Sequence variants of a minibinder against Protein S100

The target was Protein S100 from Chordata, or possibly one domain of it, with the sequence: MSQLQAAMMAIIGVFRKNAGQDKTLNKTELKTLLETEFGDLLVNSKDKNAIDKVFKGLDRDGNGSVDFSEFVIMVAALSVAINDIR

The starting design was a 93-residue minibinder with the sequence: SNPPPKAVRAFFQYWIVFIVVIDHAAANEPEKLPKLERIVKRMIREVLRAYRKVAKEIRKAGDKKSLKNLKKVYKRLDRKLKKLLKKIRKKLN

In silico complex, binder last:
């Protein structure tokens, strides 16, 4: 299994571990996930609202949940932003 | 292929997350402000380029409602990016 395949399986695994029976993440679950996986990037800062802003961006329709495709979109945007900033 | 309403939603979600991350960095890492200004200027061009690509596919599919929605979303993102650029430039001065 290649490094890229292993990374993709990790993304799937992290989502599945945290998603409910409906295969989505609610706001609390996504916030906890982001704090665990990206806390050093988004939480240890002067802007305590960054994670809430990310969730609101992903949950545009306001239904309170994020499916896997929306989660993947977030991972892509974060990866590009981190690569550009650093 | 015929881009569904999901494509318009995905276009918005991707760029709004990017904008939030850059805005967060501008607030918390002032030493990077010159770099962040360059990034936002590039983002304005890239969002337009991406918009045109998606719009071309939606137009080929004849989906006038999705095209109208995409244009509305693009204008919203463009306004947010230009506001962010102005905010960064004020902090540099």
């Amino acid at each position: 299994m290649s490094q890229l395949q292993a990374a993709m399986m990790a993304i799937i695994g992290v989502f599945r571990k945290n998603a409910g029976q409906d295969k989505t993440l609610n706001k609390t679950e996504l916030k906890t996930l982001l704090e665990t996986e990206f806390g050093d990037l988004l939480v240890n800062s002067k802007d305590k609202n960054a994670i809430d802003k990310v969730f609101k961006g992903l949950d545009r329709d306001g239904n309170g949940s994020v499916d896997f495709s929306e989660f993947v979109i977030m991972v892509a945007a974060l990866s590009v932003a981190i690569n550009d900033i650093r | 292929s015929n881009p569904p309403p999901k494509a318009v939603r995905a276009f918005f979600q991707y760029w709004i997350v990017f904008i939030v991350v850059i805005d967060h960095a501008a607030a918390n890492e002032p030493e990077k402000l010159p770099k962040l200004e360059r990034i936002v200027k590039r983002m304005i061009r890239e969002v337009l380029r991406a918009y045109r690509k998606v719009a071309k596919e939606i137009r080929k599919a004849g989906d006038k409602k999705s095209l109208k929605n995409l244009k509305k979303v693009y204008k919203r993102l463009d306004r947010k990016l230009k506001k962010l650029l102005k905010k960064i430039r004020k902090k540099l001065n």

All structures and binding effects described here were computed, and would need confirming by experiment.

The first candidate carried the binder mutations E29D and K32Y and, relative to the starting design, was predicted to bind far worse. E29, in a loop, had only grazed target I85, while K32 in helix 2 had rested against it. The variant could not be placed reliably on the target, so its contacts were unknown. A rigid ring may have fitted poorly where a flexible lysine had been, but the shortened loop side chain could also have been responsible. Neither mutation was kept.

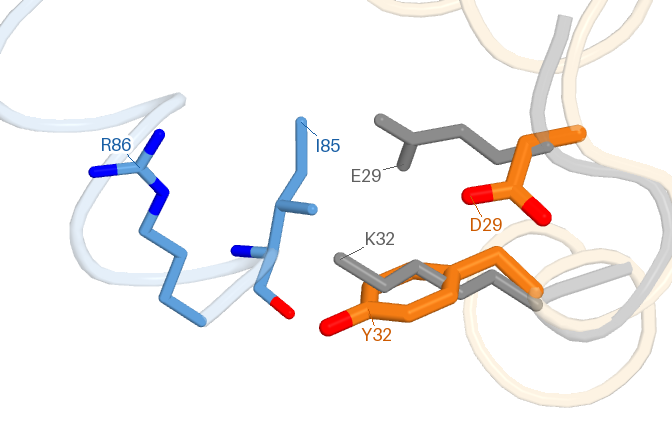
K32Y and E29D near target I85 and R86, with the variant laid onto the earlier pose, old side chains in gray, new ones in orange and target residues in blue. Each close-up shows one of several predicted models, with close polar atoms joined by dashes; only those that persist from model to model count as bonds in the text.

Once V21W and I39E were in the sequence, predicted affinity was lower. V21 in helix 1 had lain against target A81, and I39 in helix 2 against target D84 and I85. No dependable complex emerged for the variant. Tryptophan may have been too large for the space, and glutamate may have been repelled by target D84, but the effects could not be separated. The starting design was retained.

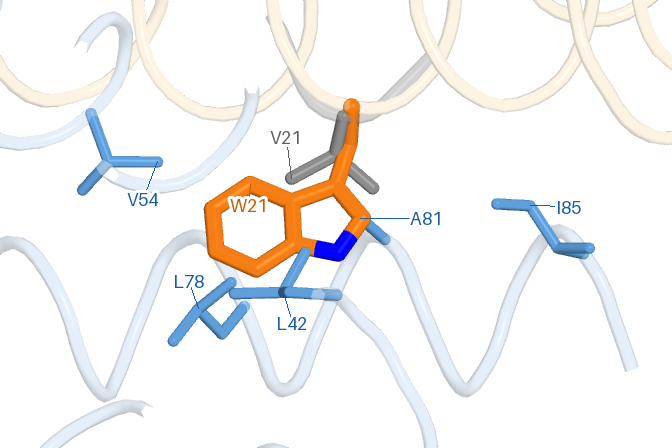
V21W laid onto the earlier pose, among target L42, V54, L78, A81 and I85.

With F18D and R42K, computed binding suffered greatly. F18 in helix 1 had covered target V80 and A81, and binder R42 in helix 2 had formed a salt bridge with target D84. The new binding mode was uncertain. Since lysine preserved the positive charge, the likelier culprit was the short, acidic aspartate facing a nonpolar patch near target D84, although neither mutation was tested alone. Both were dropped.

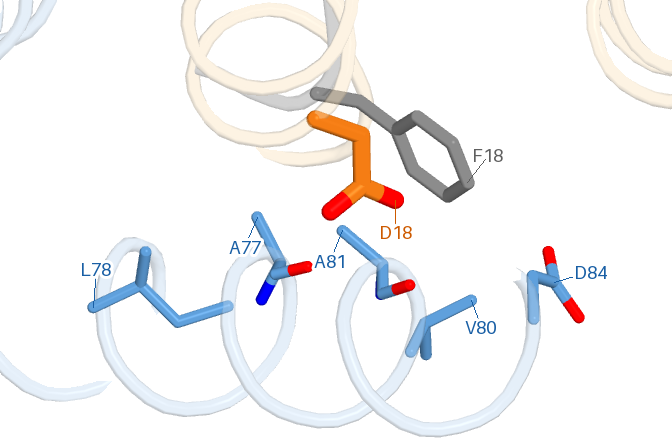
F18D laid onto the earlier pose, beside target A77, V80, A81 and D84.

The variant with F18K and H24K, both in helix 1, was predicted to be a far stronger binder than the starting design. K18 lay along target A77 and A81, where phenylalanine had met V80 and A81. H24 had touched target L42 and A50 and hydrogen-bonded to target S45, whereas K24 lay across target residues D40 to V43 and hydrogen-bonded to the backbone of D40 and V43.

Contacts also shifted further away. Binder K6 gained a salt bridge with target D67, and binder R9 reached target L58 and the backbone of S65. Binder F12 left target R60, and binder Q13 lost its hydrogen bonds to target E70 and the L58 backbone. This suggested that the whole helix had settled differently, with neither mutation separately creditable. The candidate became the best design so far.

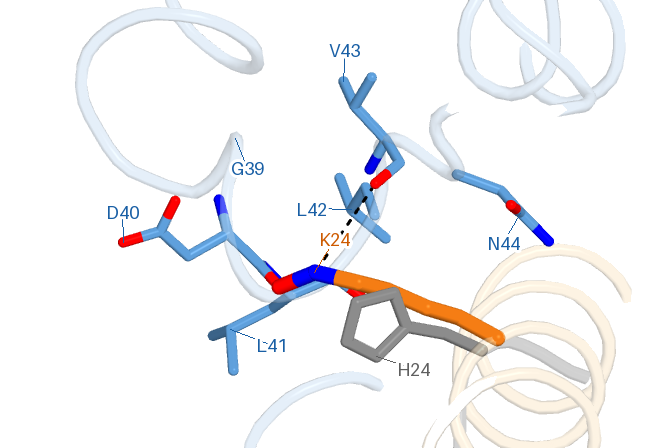
H24K beside target residues G39 to N44, with the old binder laid onto the new pose.

Relative to that design, Q13I in helix 1 was expected to bind better. Q13, now without its hydrogen bonds, had simply leaned on target L58, E70 and M74. Isoleucine kept those neighbours and added target I73, while binder K6 gained a salt bridge with target E70. A hydrophobic side chain probably suited this largely nonpolar site better than an amide with no polar partner. Q13I was carried forward alongside F18K and H24K.

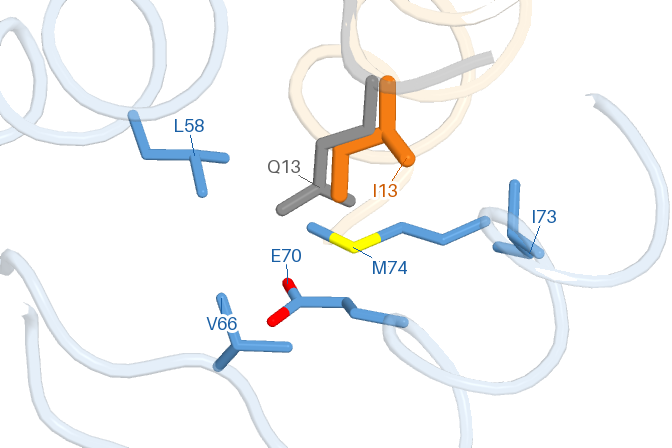
Q13I among target L58, V66, E70, I73 and M74.

Once K35Y was introduced in helix 2, predicted affinity was about the same. K35 had touched target I85 and hydrogen-bonded to the backbone of D84, I85 and R86 at the end of the target chain. Tyrosine lay against target D84 and I85 but bonded only to the D84 backbone. Binder K32 switched from packing against target I85 to bonding with its backbone, perhaps in compensation, while binder I22 lost touch with I85 and binder K6 with target E70. The mutation was not adopted.

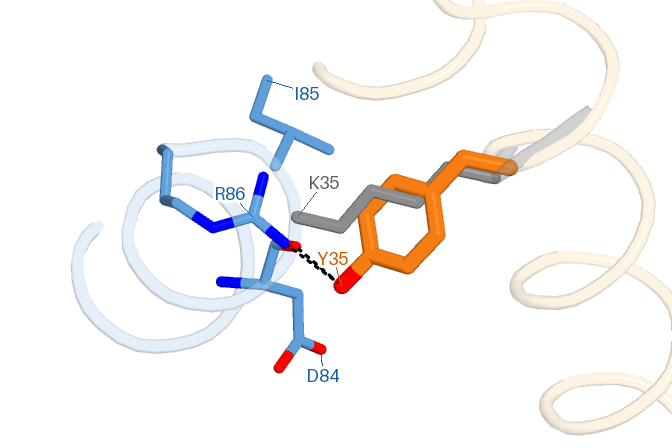
K35Y beside target D84, I85 and R86.

In the case of K18R, modelled binding was essentially unaffected. Arginine preserved the lysine's contacts with target A77 and A81, reached target V80 and formed a salt bridge with target D84, while binder K35 stopped packing against target I85. Exposed salt bridges often yield little because both charges must shed water, which may explain the lack of gain. Lysine was retained.

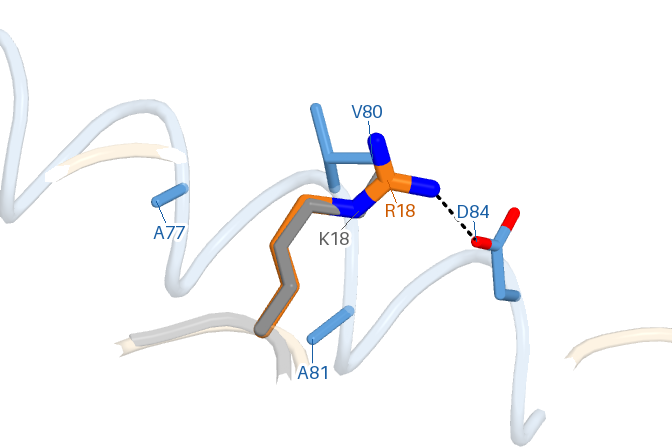
K18R beside target A77, V80, A81 and D84.

The R76K variant was predicted to bind much like the best design so far. R76 in helix 3 had sat close to the similarly charged target R60, and lysine made no lasting contact with the target. Removing this pairing brought no evident benefit, so any repulsion was probably weak, and R76 stayed.

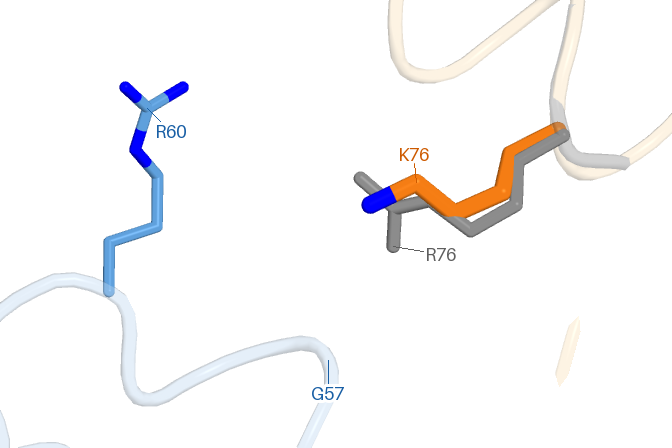
R76K near target G57 and R60.

Relative to the best design so far, the candidate with K24R and K35R was expected to bind about equally well. R24 kept the hydrogen bond to the target D40 backbone and the packing with D40 and L41, exchanging target N44 for L42. R35 still touched target I85 and bonded to the backbone of D84 and R86, though no longer to that of I85. As another long, positive hydrogen-bond donor, arginine apparently did much the same work as lysine. Both lysines remained.

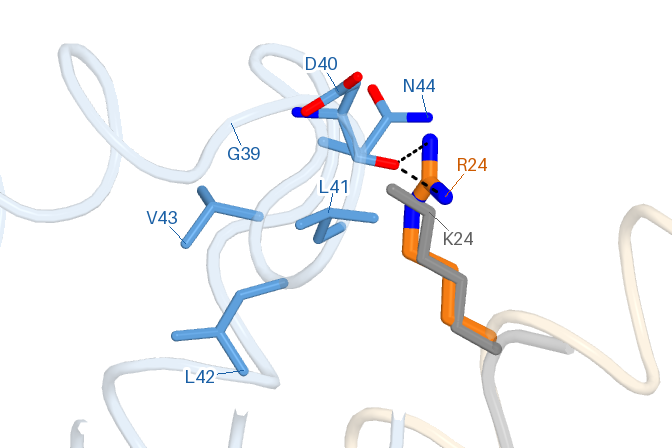
K24R beside target residues G39 to N44.

With A10W and F12I in helix 1, computed affinity was largely unchanged. A10 had scarcely reached target I73, whereas tryptophan lay against both E70 and I73. I12 met target G57 and L58, as phenylalanine had. Elsewhere, binder V20 gained target A50 and binder K18 lost target A81. There seemed to be room for a large ring at position 10, but the pair offered no net advantage and was set aside.

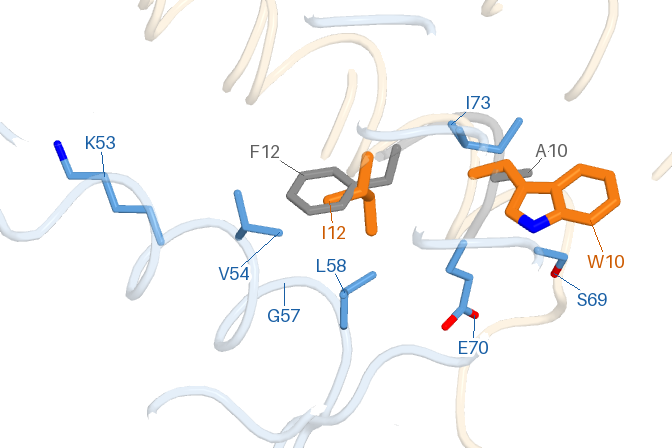
F12I and A10W with target residues including G57, L58, E70 and I73.

As for F12Y, predicted binding was little affected. Tyrosine stayed against target G57 and L58 and added hydrogen bonds to the target backbone at K53, V54 and G57. These may only have repaid the cost of taking the hydroxyl out of water. F12 was kept.

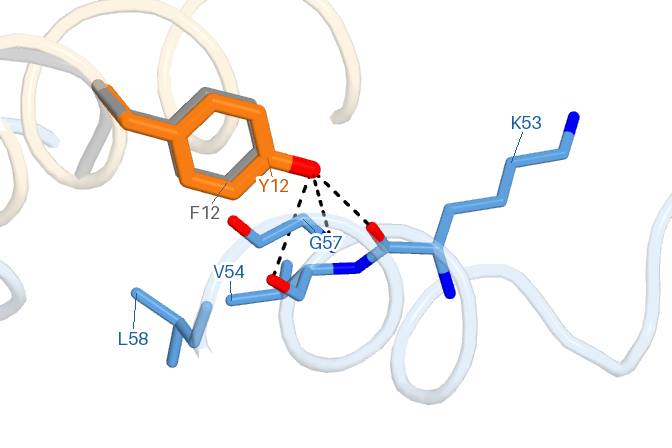
F12Y beside target K53, V54, G57 and L58.

The K35S variant was comparable to the best design so far in modelled binding. The short serine lost the lysine's hydrogen bonds to the end of the target and made no persistent contact. Around target I85, packing passed from binder I22 and K32 to binder L36 and I39, and K32 bonded to its backbone. Neighbouring residues thus seemed able to cover for position 35. The mutation was not carried forward.

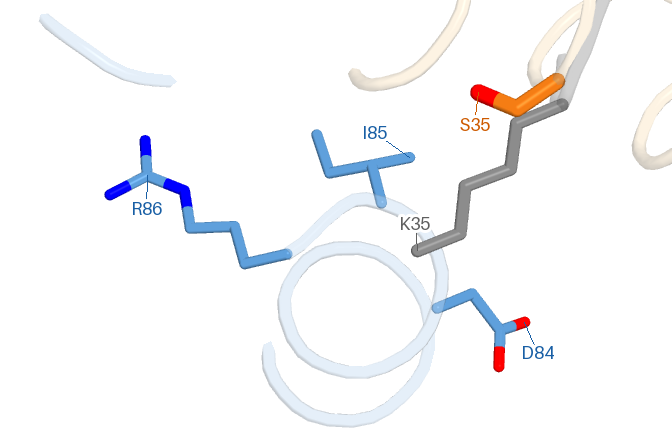
K35S near target D84, I85 and R86.

Relative to the best design so far, K35V with R76D was predicted to bind about the same. Valine gave up the backbone hydrogen bonds and only brushed target D84 and I85, and binder L36 and I39 again closed onto I85. Aspartate removed the like-charge pairing with target R60 but hardly reached that residue, and binder K6 lost its salt bridge with target E70. Neither mutated position appeared to need a positive charge, and the design was left as it was.

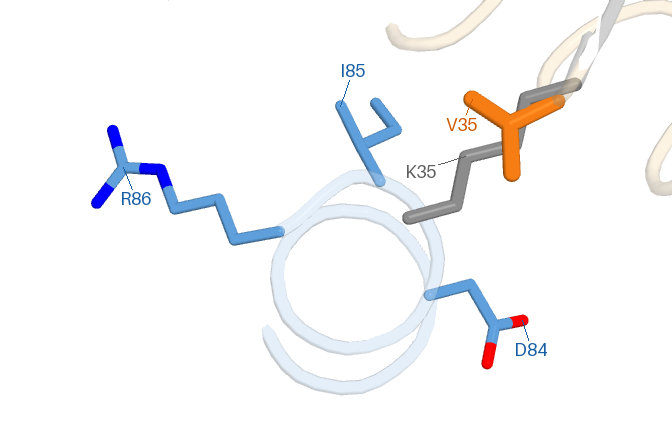
K35V near target D84, I85 and R86.

Once R9Y and I39K were in the sequence, predicted affinity was far lower. R9 in helix 1 had lain against target L58, hydrogen-bonded to the backbone of target N63 and S65 and formed a salt bridge with target E70. I39 had rested on target D84. The variant gave no trustworthy arrangement to inspect. A neutral tyrosine could hardly have reproduced the arginine's polar network, but a charge at position 39 may also have disturbed packing. Both mutations were discarded.

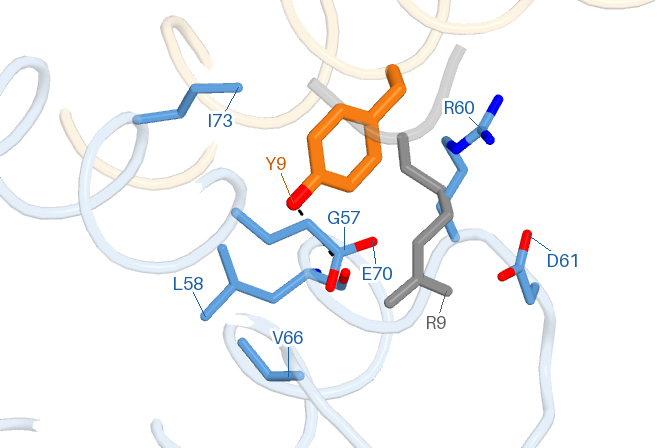
R9Y with target residues including L58, D61, V66 and E70.

With V20T and K24H, computed binding was essentially unaffected. Threonine, similar in shape to valine, preserved the helix 1 contact with target L42. Histidine kept the hydrogen bond to the target D40 backbone, added others to the backbone of L41 and V43, and lay along target L41 to N44. It therefore occupied the lysine's site instead of returning to target S45 and A50, which may explain the even outcome. The pair was not adopted.

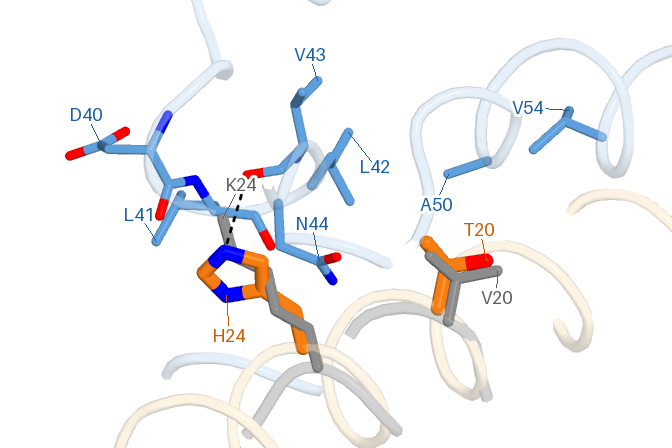
K24H and V20T with target residues D40 to N44, A50 and V54.

The variant carrying R9H and L36I was predicted to be a weaker binder than the best design so far. H9 still touched target L58, but a hydrogen bond replaced the salt bridge with target E70, and the bonds to the backbone of target N63 and S65 disappeared. In helix 2, L36 had only skimmed target I85, and isoleucine made no stable contact. Binder K32 and K35 stopped packing against I85 as binder A25 met it, and binder K80 approached the like-charged target K53. The lost reach and charge of R9 offered the simplest explanation, though L36I could not be excluded. Neither was kept.

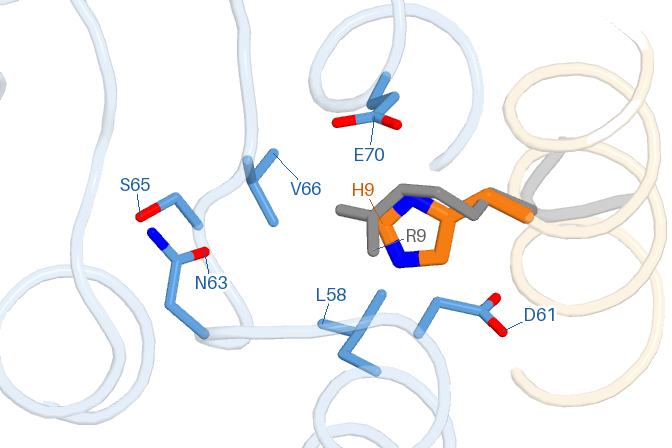
R9H among target L58, D61, N63, S65, V66 and E70.

Relative to the best design so far, V20I was expected to bind similarly. The larger side chain kept target L42 and also reached target A50, but the added nonpolar contact was apparently too small to matter. Valine was retained.

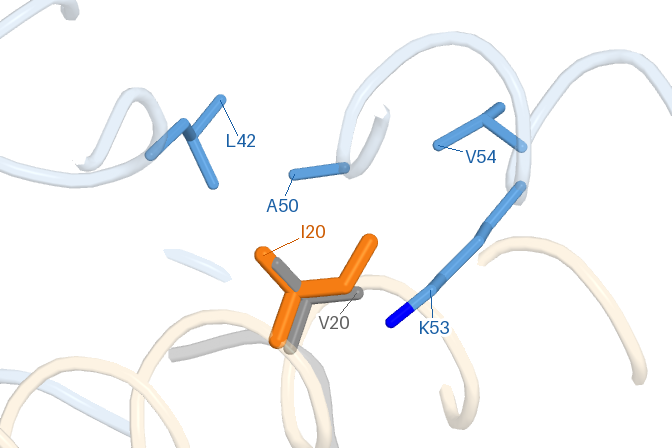
V20I beside target L42, A50, K53 and V54.

When K24H was introduced alone, predicted affinity was about unchanged. Lysine had bonded to the target D40 backbone and touched D40, L41 and N44. Histidine bonded to the backbone of target D40 and L41 and to N44, and rested on L41, L42 and N44. Because restoring the starting residue had no clear cost, F18K seemed the likelier source of the earlier joint gain, although this comparison was made with Q13I already present. K24 stayed.

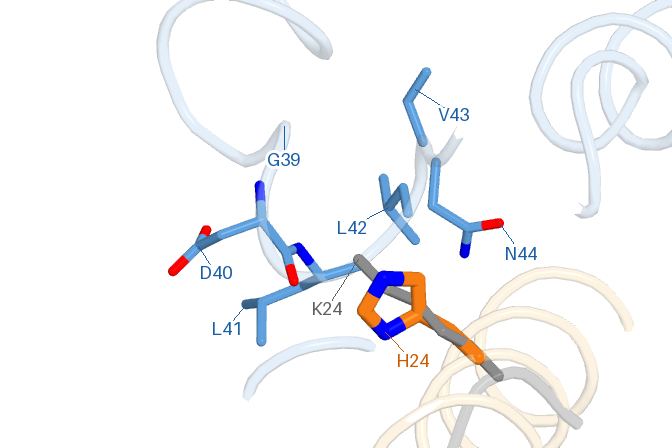
K24H beside target residues G39 to N44.

In the case of I13T, modelled binding suffered. Threonine still met target L58, I73 and M74 but lost E70, and binder I16 came away from target V54. Threonine is branched like isoleucine but smaller and polar. Together with the result for glutamine, this suggested that the site favored filling by a nonpolar side chain, and I13 was kept.

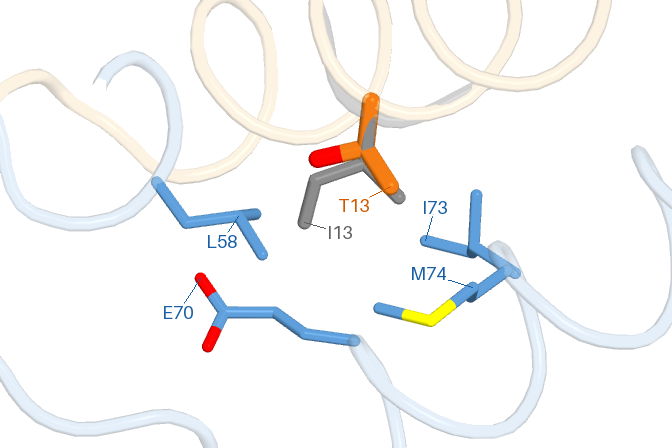
I13T among target L58, E70, I73 and M74.

The best design overall combined Q13I, F18K and H24K, and was predicted to bind far better than the starting design, through a confidently modelled interface. Its sequence was: SNPPPKAVRAFFIYWIVKIVVIDKAAANEPEKLPKLERIVKRMIREVLRAYRKVAKEIRKAGDKKSLKNLKKVYKRLDRKLKKLLKKIRKKLN

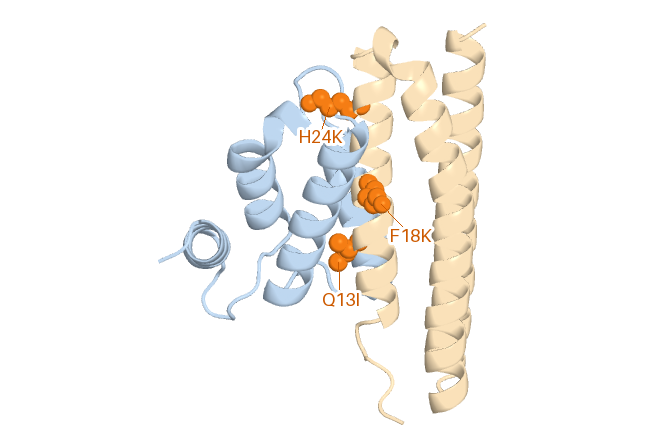
The final complex, with the target in pale blue, the binder in pale orange and side chains that differ from the start as orange spheres.

Taken together, the predictions favored a binder whose first helix carried most of the interface, laying I13, Y14, I16, V17, V20 and V21 against a nonpolar target surface that included L42, V54, L58, I73, M74, A77, L78 and A81. The clearest preference was for hydrophobic isoleucine at binder position 13. Position 18 did well with a long, positive side chain, either lysine or arginine, and position 24 accepted lysine, arginine or histidine as a hydrogen-bond donor to the target backbone around D40. Arginine appeared preferable at position 9, where it linked target E70 to the target loop at N63 and S65, with binder K6 pairing with target D67 and E70 nearby.

Binder positions 10, 12, 20, 35 and 76 tolerated the replacements tried, and extra contacts there brought no predicted gain. The predictions argued against polar residues at position 13. Less certainly, because the evidence came from paired mutations, they also argued against replacing R9, placing an acid at position 18, a bulky ring at 21 or either charge at 39, and combining E29D with K32Y.